# Reading a nanobody interface on a META domain protein

The target was a META domain-containing protein from an unclassified Algoriphagus, and the sequence may represent just one domain of it. The binding site lay across several strands and their neighboring loops, mixing nonpolar patches with charged side chains.

Target sequence: MAKNPDPKLRLTNIWKVLKVGNIENPKDYKSGEALAFEFDASAKTYFGNAGCNTIRGAIKENDGERLLLGPGMSTMMACPNMEAENEIKQALEAARSYQIQSNTLSLQDSVGNTLMTFQAID

Starting nanobody (VHH): QVQLVESGGGLVQVGGSLRLSCVVSGSISFLLIMGWYRQAPGKRREMVADILYSGSTYYAGSVKGRFTISRDNAKKTSYLQMNNVKPEDTGVYYCRLRSSSRYWGQGTQVTVSS

Modelled complex:
Amino acid sequence: MAKNPDPKLRLTNIWKVLKVGNIENPKDYKSGEALAFEFDASAKTYFGNAGCNTIRGAIKENDGERLLLGPGMSTMMACPNMEAENEIKQALEAARSYQIQSNTLSLQDSVGNTLMTFQAID
Amino acid sequence: QVQLVESGGGLVQVGGSLRLSCVVSGSISFLLIMGWYRQAPGKRREMVADILYSGSTYYAGSVKGRFTISRDNAKKTSYLQMNNVKPEDTGVYYCRLRSSSRYWGQGTQVTVSS
Repeated sequence: MAKNPDPKLRLTNIWKVLKVGNIENPKDYKSGEALAFEFDASAKTYFGNAGCNTIRGAIKENDGERLLLGPGMSTMMACPNMEAENEIKQALEAARSYQIQSNTLSLQDSVGNTLMTFQAID
Repeated sequence: QVQLVESGGGLVQVGGSLRLSCVVSGSISFLLIMGWYRQAPGKRREMVADILYSGSTYYAGSVKGRFTISRDNAKKTSYLQMNNVKPEDTGVYYCRLRSSSRYWGQGTQVTVSS
């Protein structure tokens, strides 16, 4: 069996949000379930639940380390607490690199600060 | 509460076709990866096909070119079109949903007879 030599394909998965900014284990406003994102390196898309709304966009750059995400398109619901959604939108816009260690995905800004962390739902 | 219900299983002749369906119900509106797994007697449950929210599909090597997975998001349903079936396709077929959590159906039997 051939190993998977292409590091940029490791991003293709579904990922549960562990932390964004200072918010740990954010939840969907209505269902109370964990938030999850699909990144698809081959289709160059992302789609996910930001807590109140869903967000989708393009993966503009991905070489296995560098990451650039296109502007997110979201649904337009209003919820009493939009804090997690706003932090997630900001993190996706600021992301410039990522690292995958075991089952953990981390997005970083241009100076290396961690913006979001996720756990694989594999 | 989320339920996955498979249908369309049964007896099929070698070389024939069968279409499986899986309907997702309950309080879930966010569906990411829908898939089909199967388990033959005495064997481990194995992936057959996955379809991502993006529409990208992935297949086990043993079914490529014969099986096609698809989804209808409005109906919260995935489909597995099984063509040119072989005796080794016999088994219990399980619908799988991977989203914020992992969910399994109870399975539907497919039996390929000569």

Numbering ran sequentially along each chain, not by an antibody scheme. All structures and outcomes here were model predictions, and none was tested experimentally. Each mutant carried one or more swaps in the binder and was compared with the parent, the best design up to that point.

## CDR1 and the strand surface

F30I replaced a CDR1 phenylalanine that lay against target A36, F47, G48, N49 and T54. Predicted affinity rose, and this mutant became the parent. The isoleucine still covered target F47, G48 and N49, while binder S29 gained hydrogen bonds to target E33 and N49. A compact, branched side chain may have let the loop settle closer to the surface.

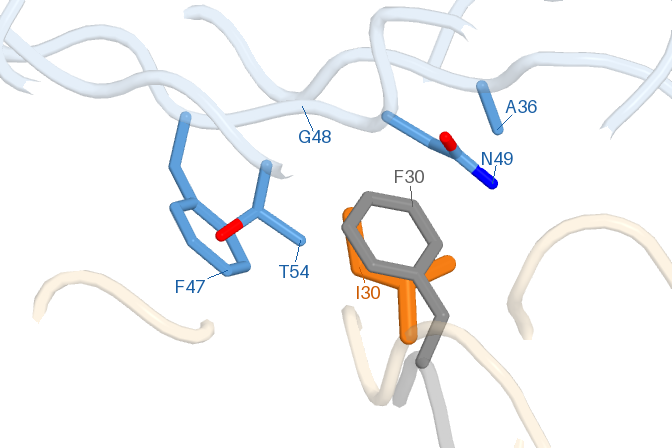
F30I is shown beside target A36, F47, G48, N49 and T54, with the old side chain gray, the new one orange and target residues blue. Throughout, dashed lines are the polar contacts of just the one model drawn; the description keeps to bonds found in a majority of the models.

## The polar rim at target E33 and D40

S101G removed a CDR3 side chain that had no stable contact with the target. The ranking was essentially unchanged, so the parent stayed. Glycine made no stable contact either, and new packing by binder L32 on target E38 and binder S100 on target E33 brought no evident benefit.

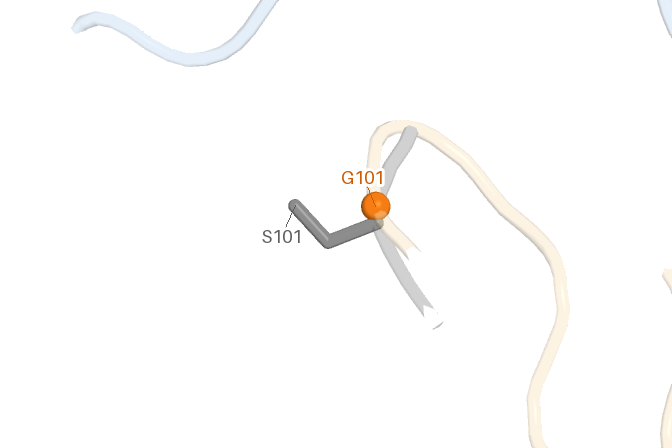
S101G is shown with no target residue near enough to draw.

In CDR2, S56T altered a serine that hydrogen-bonded to target D40. Predicted affinity held level, and the swap was not kept. Threonine made the same bond, which suggested that the hydroxyl was preserved in a useful position and the extra methyl group mattered little.

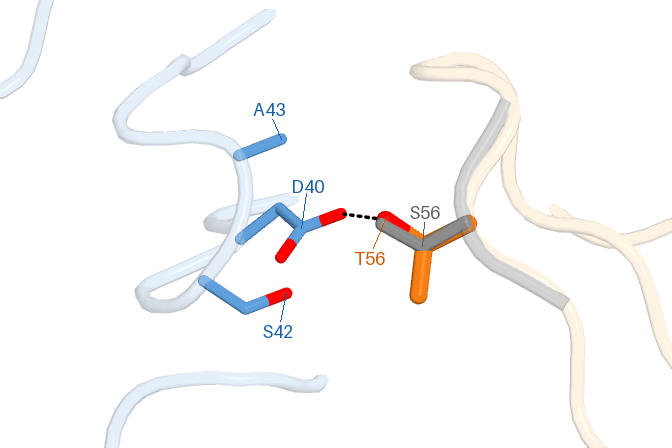
S56T is shown with target D40, S42 and A43.

T57A/S100A changed a CDR2 threonine with no lasting target contact and a CDR3 serine hydrogen-bonded to target E33. The pair was computed to be favorable and was carried forward. Binder A100 now packed against target E33, while binder A57 stayed out of contact. A hydrogen bond exposed to water can be worth little, which may explain why this one was dispensable, but neither swap could be credited alone.

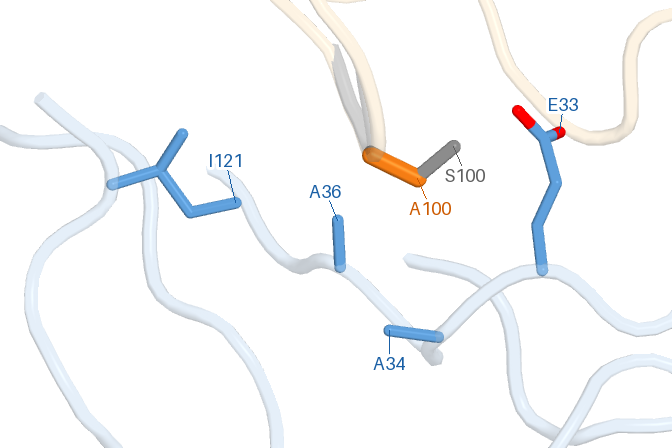
S100A is shown with target E33, A34, A36 and I121.

S99Y/A100R enlarged two CDR3 residues: the serine had grazed target I14, A36 and I121, and the alanine had rested on target E33. This mutant ranked far lower. The tyrosine hydrogen-bonded to target E33 and the arginine to the backbone of target A34, but the pose shifted. Binder L31 moved onto target I14, A36 and F47, and binder S29 lost its hold on target D28 and E33. The added bulk probably did not fit the original pose.

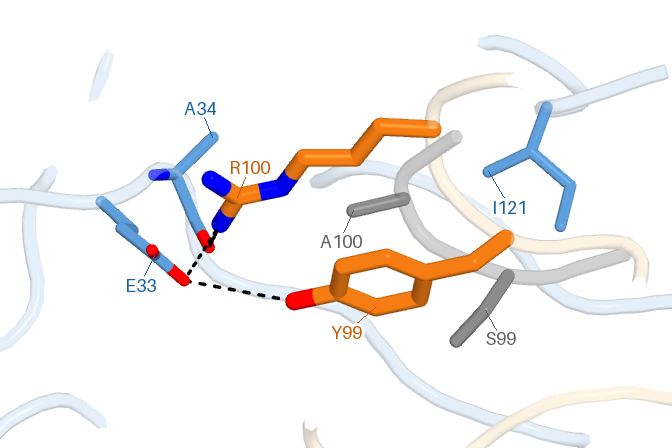
S99Y and A100R are shown near target E33, A34 and I121, with the old binder laid onto the new pose.

S29T modified the CDR1 serine that packed on target D28 and made side-chain and backbone hydrogen bonds with target E33. The ranking hardly moved, and the parent was retained. Threonine hydrogen-bonded to target D28 instead, so this edge apparently tolerated a change of acidic partner.

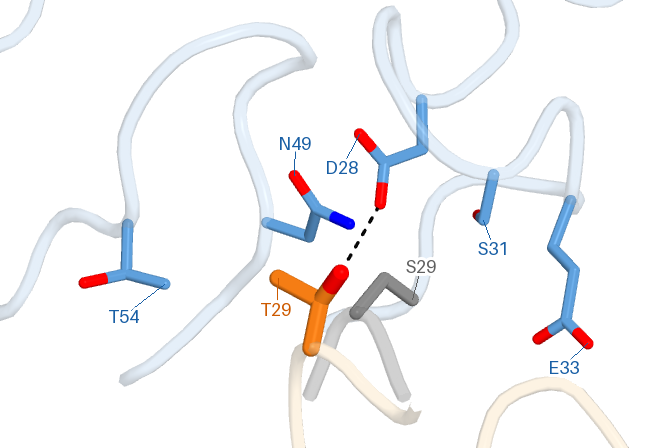
S29T is shown with target D28, S31, E33, N49 and T54.

## The nonpolar center and its flanking loops

L32V shortened the CDR1 leucine seated among target I14, A36, F37 and F47. Predicted affinity fell sharply. Valine only brushed target I14, the pose shifted, and binder L31 moved onto target A36 and F47 as binder S29 came away from target D28 and E33. Valine was probably too short to fill this nonpolar patch.

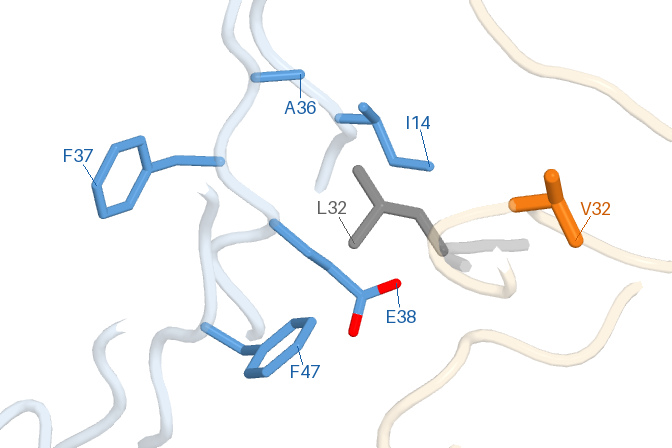
L32V is shown with target I14, A36, F37, E38 and F47.

S56R/S99G/S101T/R102M touched both CDR2 and CDR3. In the parent, binder S56 hydrogen-bonded to target D40 and binder S101 to target E33. Binder S99 lightly contacted target I14, A36 and I121, as binder R102 did target D122. The combination was computed to be strongly unfavorable.

The new arginine formed a salt bridge with target D40 and a hydrogen bond to target S42, and binder R96 gained a salt bridge with target D122. The threonine kept the bond to target E33, but the methionine had no stable contact and binder L52 lost its packing on target D40. Glycine may have loosened CDR3, although no single swap could be blamed. New salt bridges did not guarantee a better ranking.

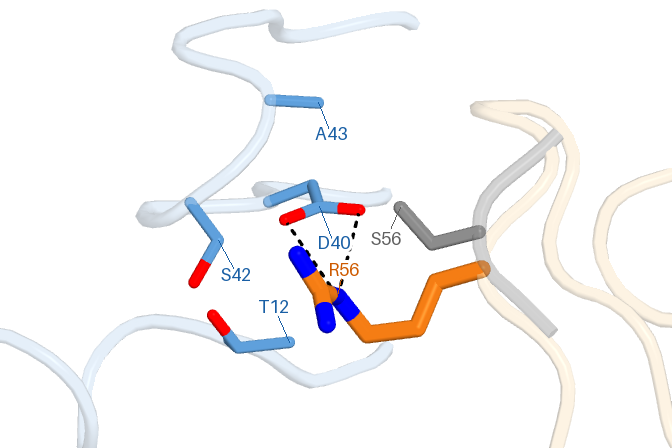
S56R is shown with target T12, D40, S42 and A43.

L32F/I33V/L52V/Y53F changed the central leucine, an isoleucine lying on target I14, and a leucine lying on target E38 and D40. It also changed a tyrosine that packed on target F47 and R56, hydrogen-bonded to that arginine, and made a backbone hydrogen bond with target E38. The mutant ranked far below the parent.

Binder F32 spread onto target E38 and G48, and binder V33 still met target I14, but binder V52 scarcely reached its partners. Binder F53, lacking the hydroxyl, kept only target F47. Binder positions 53 and 54 both lost their backbone bonds with target E38, so a loosened CDR2 was a plausible cause.

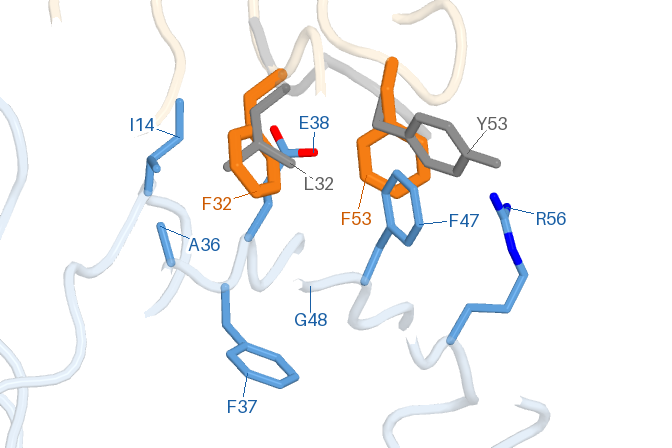
L32F and Y53F are shown with target I14, A36, F37, E38, F47, G48 and R56.

In L31Y/Y58S/R98I/S101N, the old leucine and tyrosine had only skimmed target F47 and T12, respectively. The arginine had hydrogen-bonded to the backbone of target D122, and the serine to target E33. A large fall in predicted affinity followed. Binder Y31 remained marginal, and binder S58 made no stable contact. The isoleucine packed on target I14 but could not replace arginine's hydrogen bond, and the asparagine hardly reached target E33. These polar losses in CDR3 may have contributed.

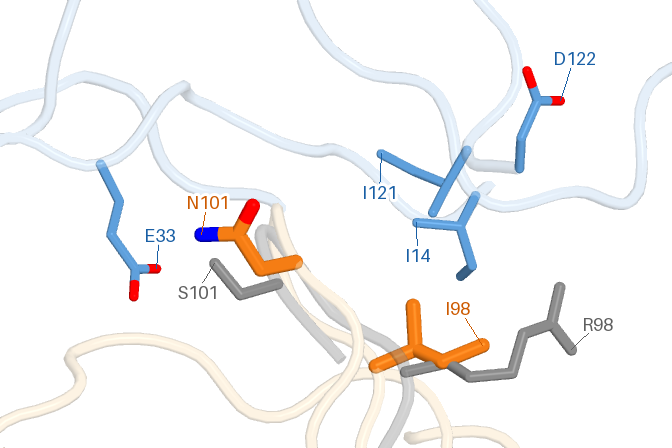
R98I and S101N are shown with target I14, E33, I121 and D122.

L32F/L52H/S56N/Y103I replaced the central leucine, the leucine on target E38 and D40, and the residues hydrogen-bonded to target D40 and E33, respectively. This set was computed to be highly unfavorable. The phenylalanine again spread over more of the surface, and the histidine hydrogen-bonded to target E38. However, binder N56 and I103 made no stable contacts, and binder Y53 lost its bonds with target E38 and R56. The new contacts apparently did not make up for the disrupted polar network.

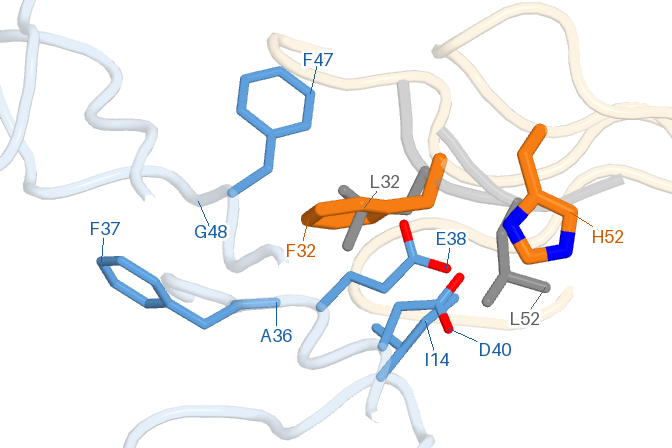
L32F and L52H are shown with target I14, A36, F37, E38, D40, F47 and G48.

I30L moved the branch point of a side chain that, in this parent, covered target F47, G48, N49 and T54. The mutant ranked lower. Leucine no longer reached target T54. Binder S29 lost its packing on target D28 and its backbone bond with target E33, and binder A100 also left that glutamate. Since the two isomers are the same size, shape was the likely difference.

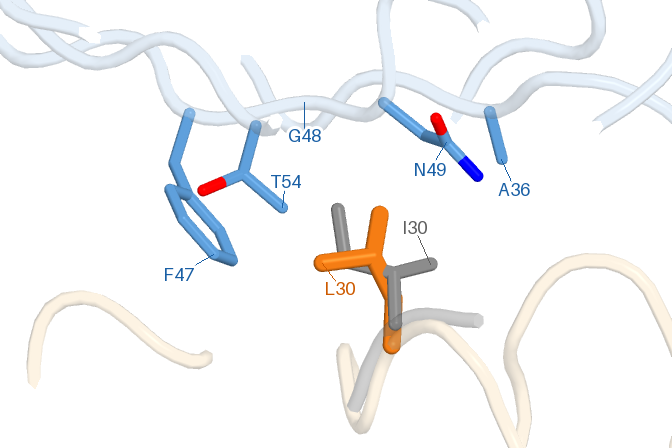
I30L is shown with target A36, F47, G48, N49 and T54.

L32F alone put a ring in place of the leucine on target I14, A36, F37 and F47. Predicted affinity fell. The ring kept those partners and added target E38 and G48, but binder I30 lost target G48, and binder S29 lost its packing on target D28 and its backbone bond with target E33. Phenylalanine probably crowded its neighbors. Together with the valine result, this suggested a narrow size preference at position 32.

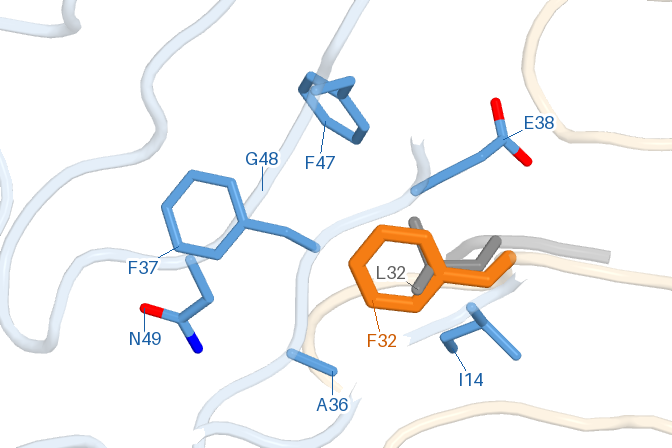
L32F is shown with target I14, A36, F37, E38, F47, G48 and N49.

## Across the site, from the strands to the target's C terminus

I30V/Y53D/R102E/Y103P altered the isoleucine on target F47, G48, N49 and T54 and the tyrosine engaging target E38, F47 and R56. It also replaced the arginine grazing target D122 and the tyrosine bonded to target E33. The mutant ranked much lower. No reliable binding pose was obtained, so new contacts could not be assigned. Added negative charge near an acid-rich site, a lost aromatic ring and a backbone-restricting proline were all possible causes.

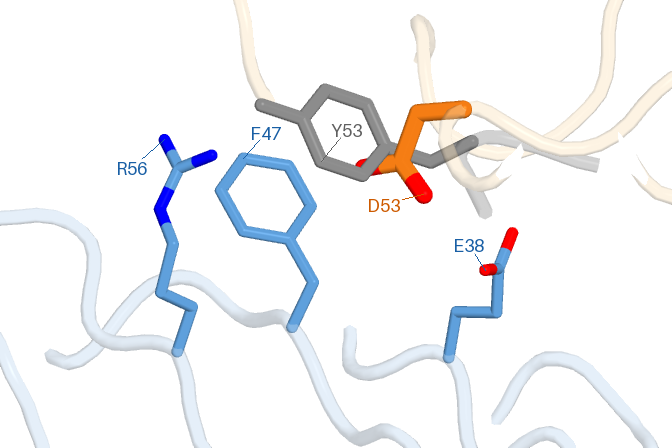
Y53D is shown near target E38, F47 and R56, with the mutant laid onto the parent's pose.

S56A/S99N changed the serine bonded to target D40 and the serine lightly touching target I14, A36 and I121. The pair was computed to be unfavorable. Alanine could not hydrogen-bond through its side chain and only grazed target D40. Asparagine bonded to and packed on target E33, while binder S29 switched its hydrogen bonding from that glutamate to target D28. Either the missing hydroxyl or the rearranged rim could have been responsible.

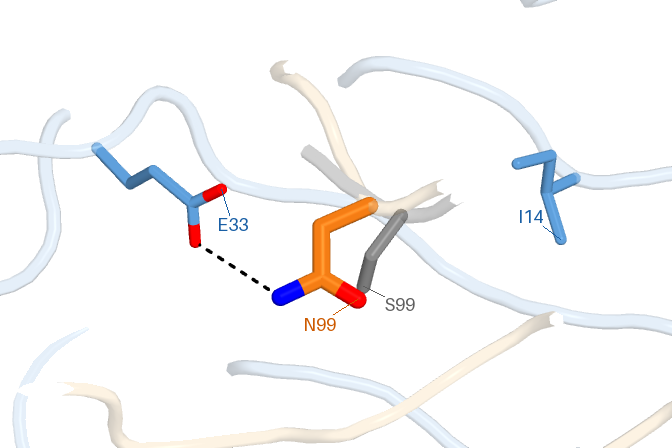
S99N is shown with target I14 and E33.

I28Y/I30L/L31R/R96K replaced the well-packed binder I30 along with binder I28, L31 and R96, which made only glancing contact with target E33, F47 and D122, respectively. Predicted affinity dropped steeply, and the model found no dependable pose. I30L had already ranked lower alone, and the larger residues around it may have distorted CDR1 further, but there were no contacts to confirm this.

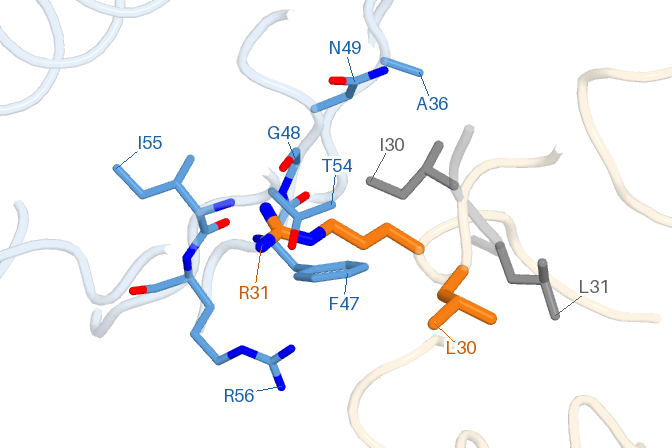
I30L and L31R are shown near target A36, F47, G48, N49, T54, I55 and R56, with the mutant laid onto the parent's pose.

I33A/S56T/R96K/R102I changed the isoleucine on target I14, the serine bonded to target D40, and two arginines that only brushed target D122. The mutant ranked higher and became the parent. The alanine, threonine and lysine kept their predecessors' contacts. Binder I102 packed on target I121 and D122, and binder R98 gained a hydrogen bond to target N13 and packing on target I121. A closer fit at the target's C terminus was a plausible explanation. S56T alone had been neutral in an earlier parent, and the other swaps were never isolated.

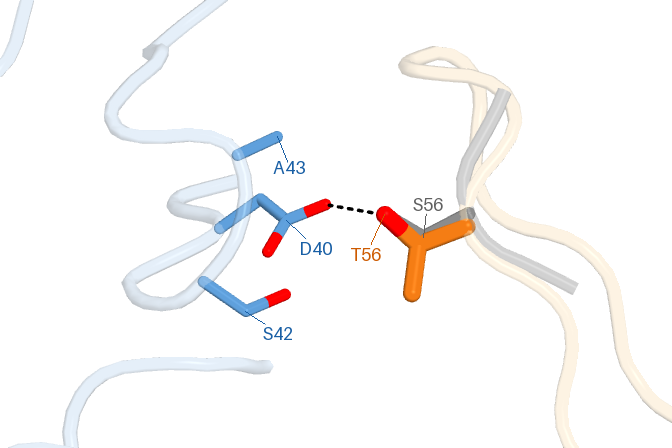
S56T is shown with target D40, S42 and A43.

## What the interface favored

That last mutant was the best overall, carrying F30I/I33A/S56T/T57A/R96K/S100A/R102I. It ranked far above the starting nanobody, and its interface was predicted with confidence.

Final design: QVQLVESGGGLVQVGGSLRLSCVVSGSISILLAMGWYRQAPGKRREMVADILYSGTAYYAGSVKGRFTISRDNAKKTSYLQMNNVKPEDTGVYYCKLRSASIYWGQGTQVTVSS

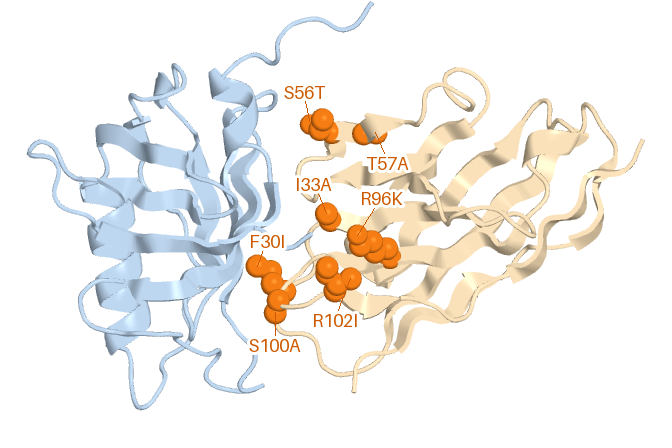
The whole final complex is shown with the target pale blue, the binder pale orange and the side chains that differ from the start as orange spheres.

The clearest predicted preferences were for closely fitting aliphatic side chains in CDR1. Binder position 32 favored leucine over valine or phenylalanine on target I14, A36, F37 and F47. Position 30 favored isoleucine over phenylalanine or leucine on target F47, G48, N49 and T54.

Elsewhere the evidence came mostly from combined swaps. In CDR2, the predictions favored keeping binder L52, Y53 and S54 around target E38, D40, F47 and R56, with serine or threonine at position 56 to bond with target D40. In CDR3, they favored designs with binder R98 and I102 at the target's C terminus, small residues at positions 99 and 100, and binder Y103 bonded to target E33.

The predictions argued against resizing the central leucine, crowding CDR1 or the CDR3 tip, and stripping CDR2 of its hydroxyl groups. Extra contacts, even salt bridges, often came with a lower ranking when the existing fit was disturbed.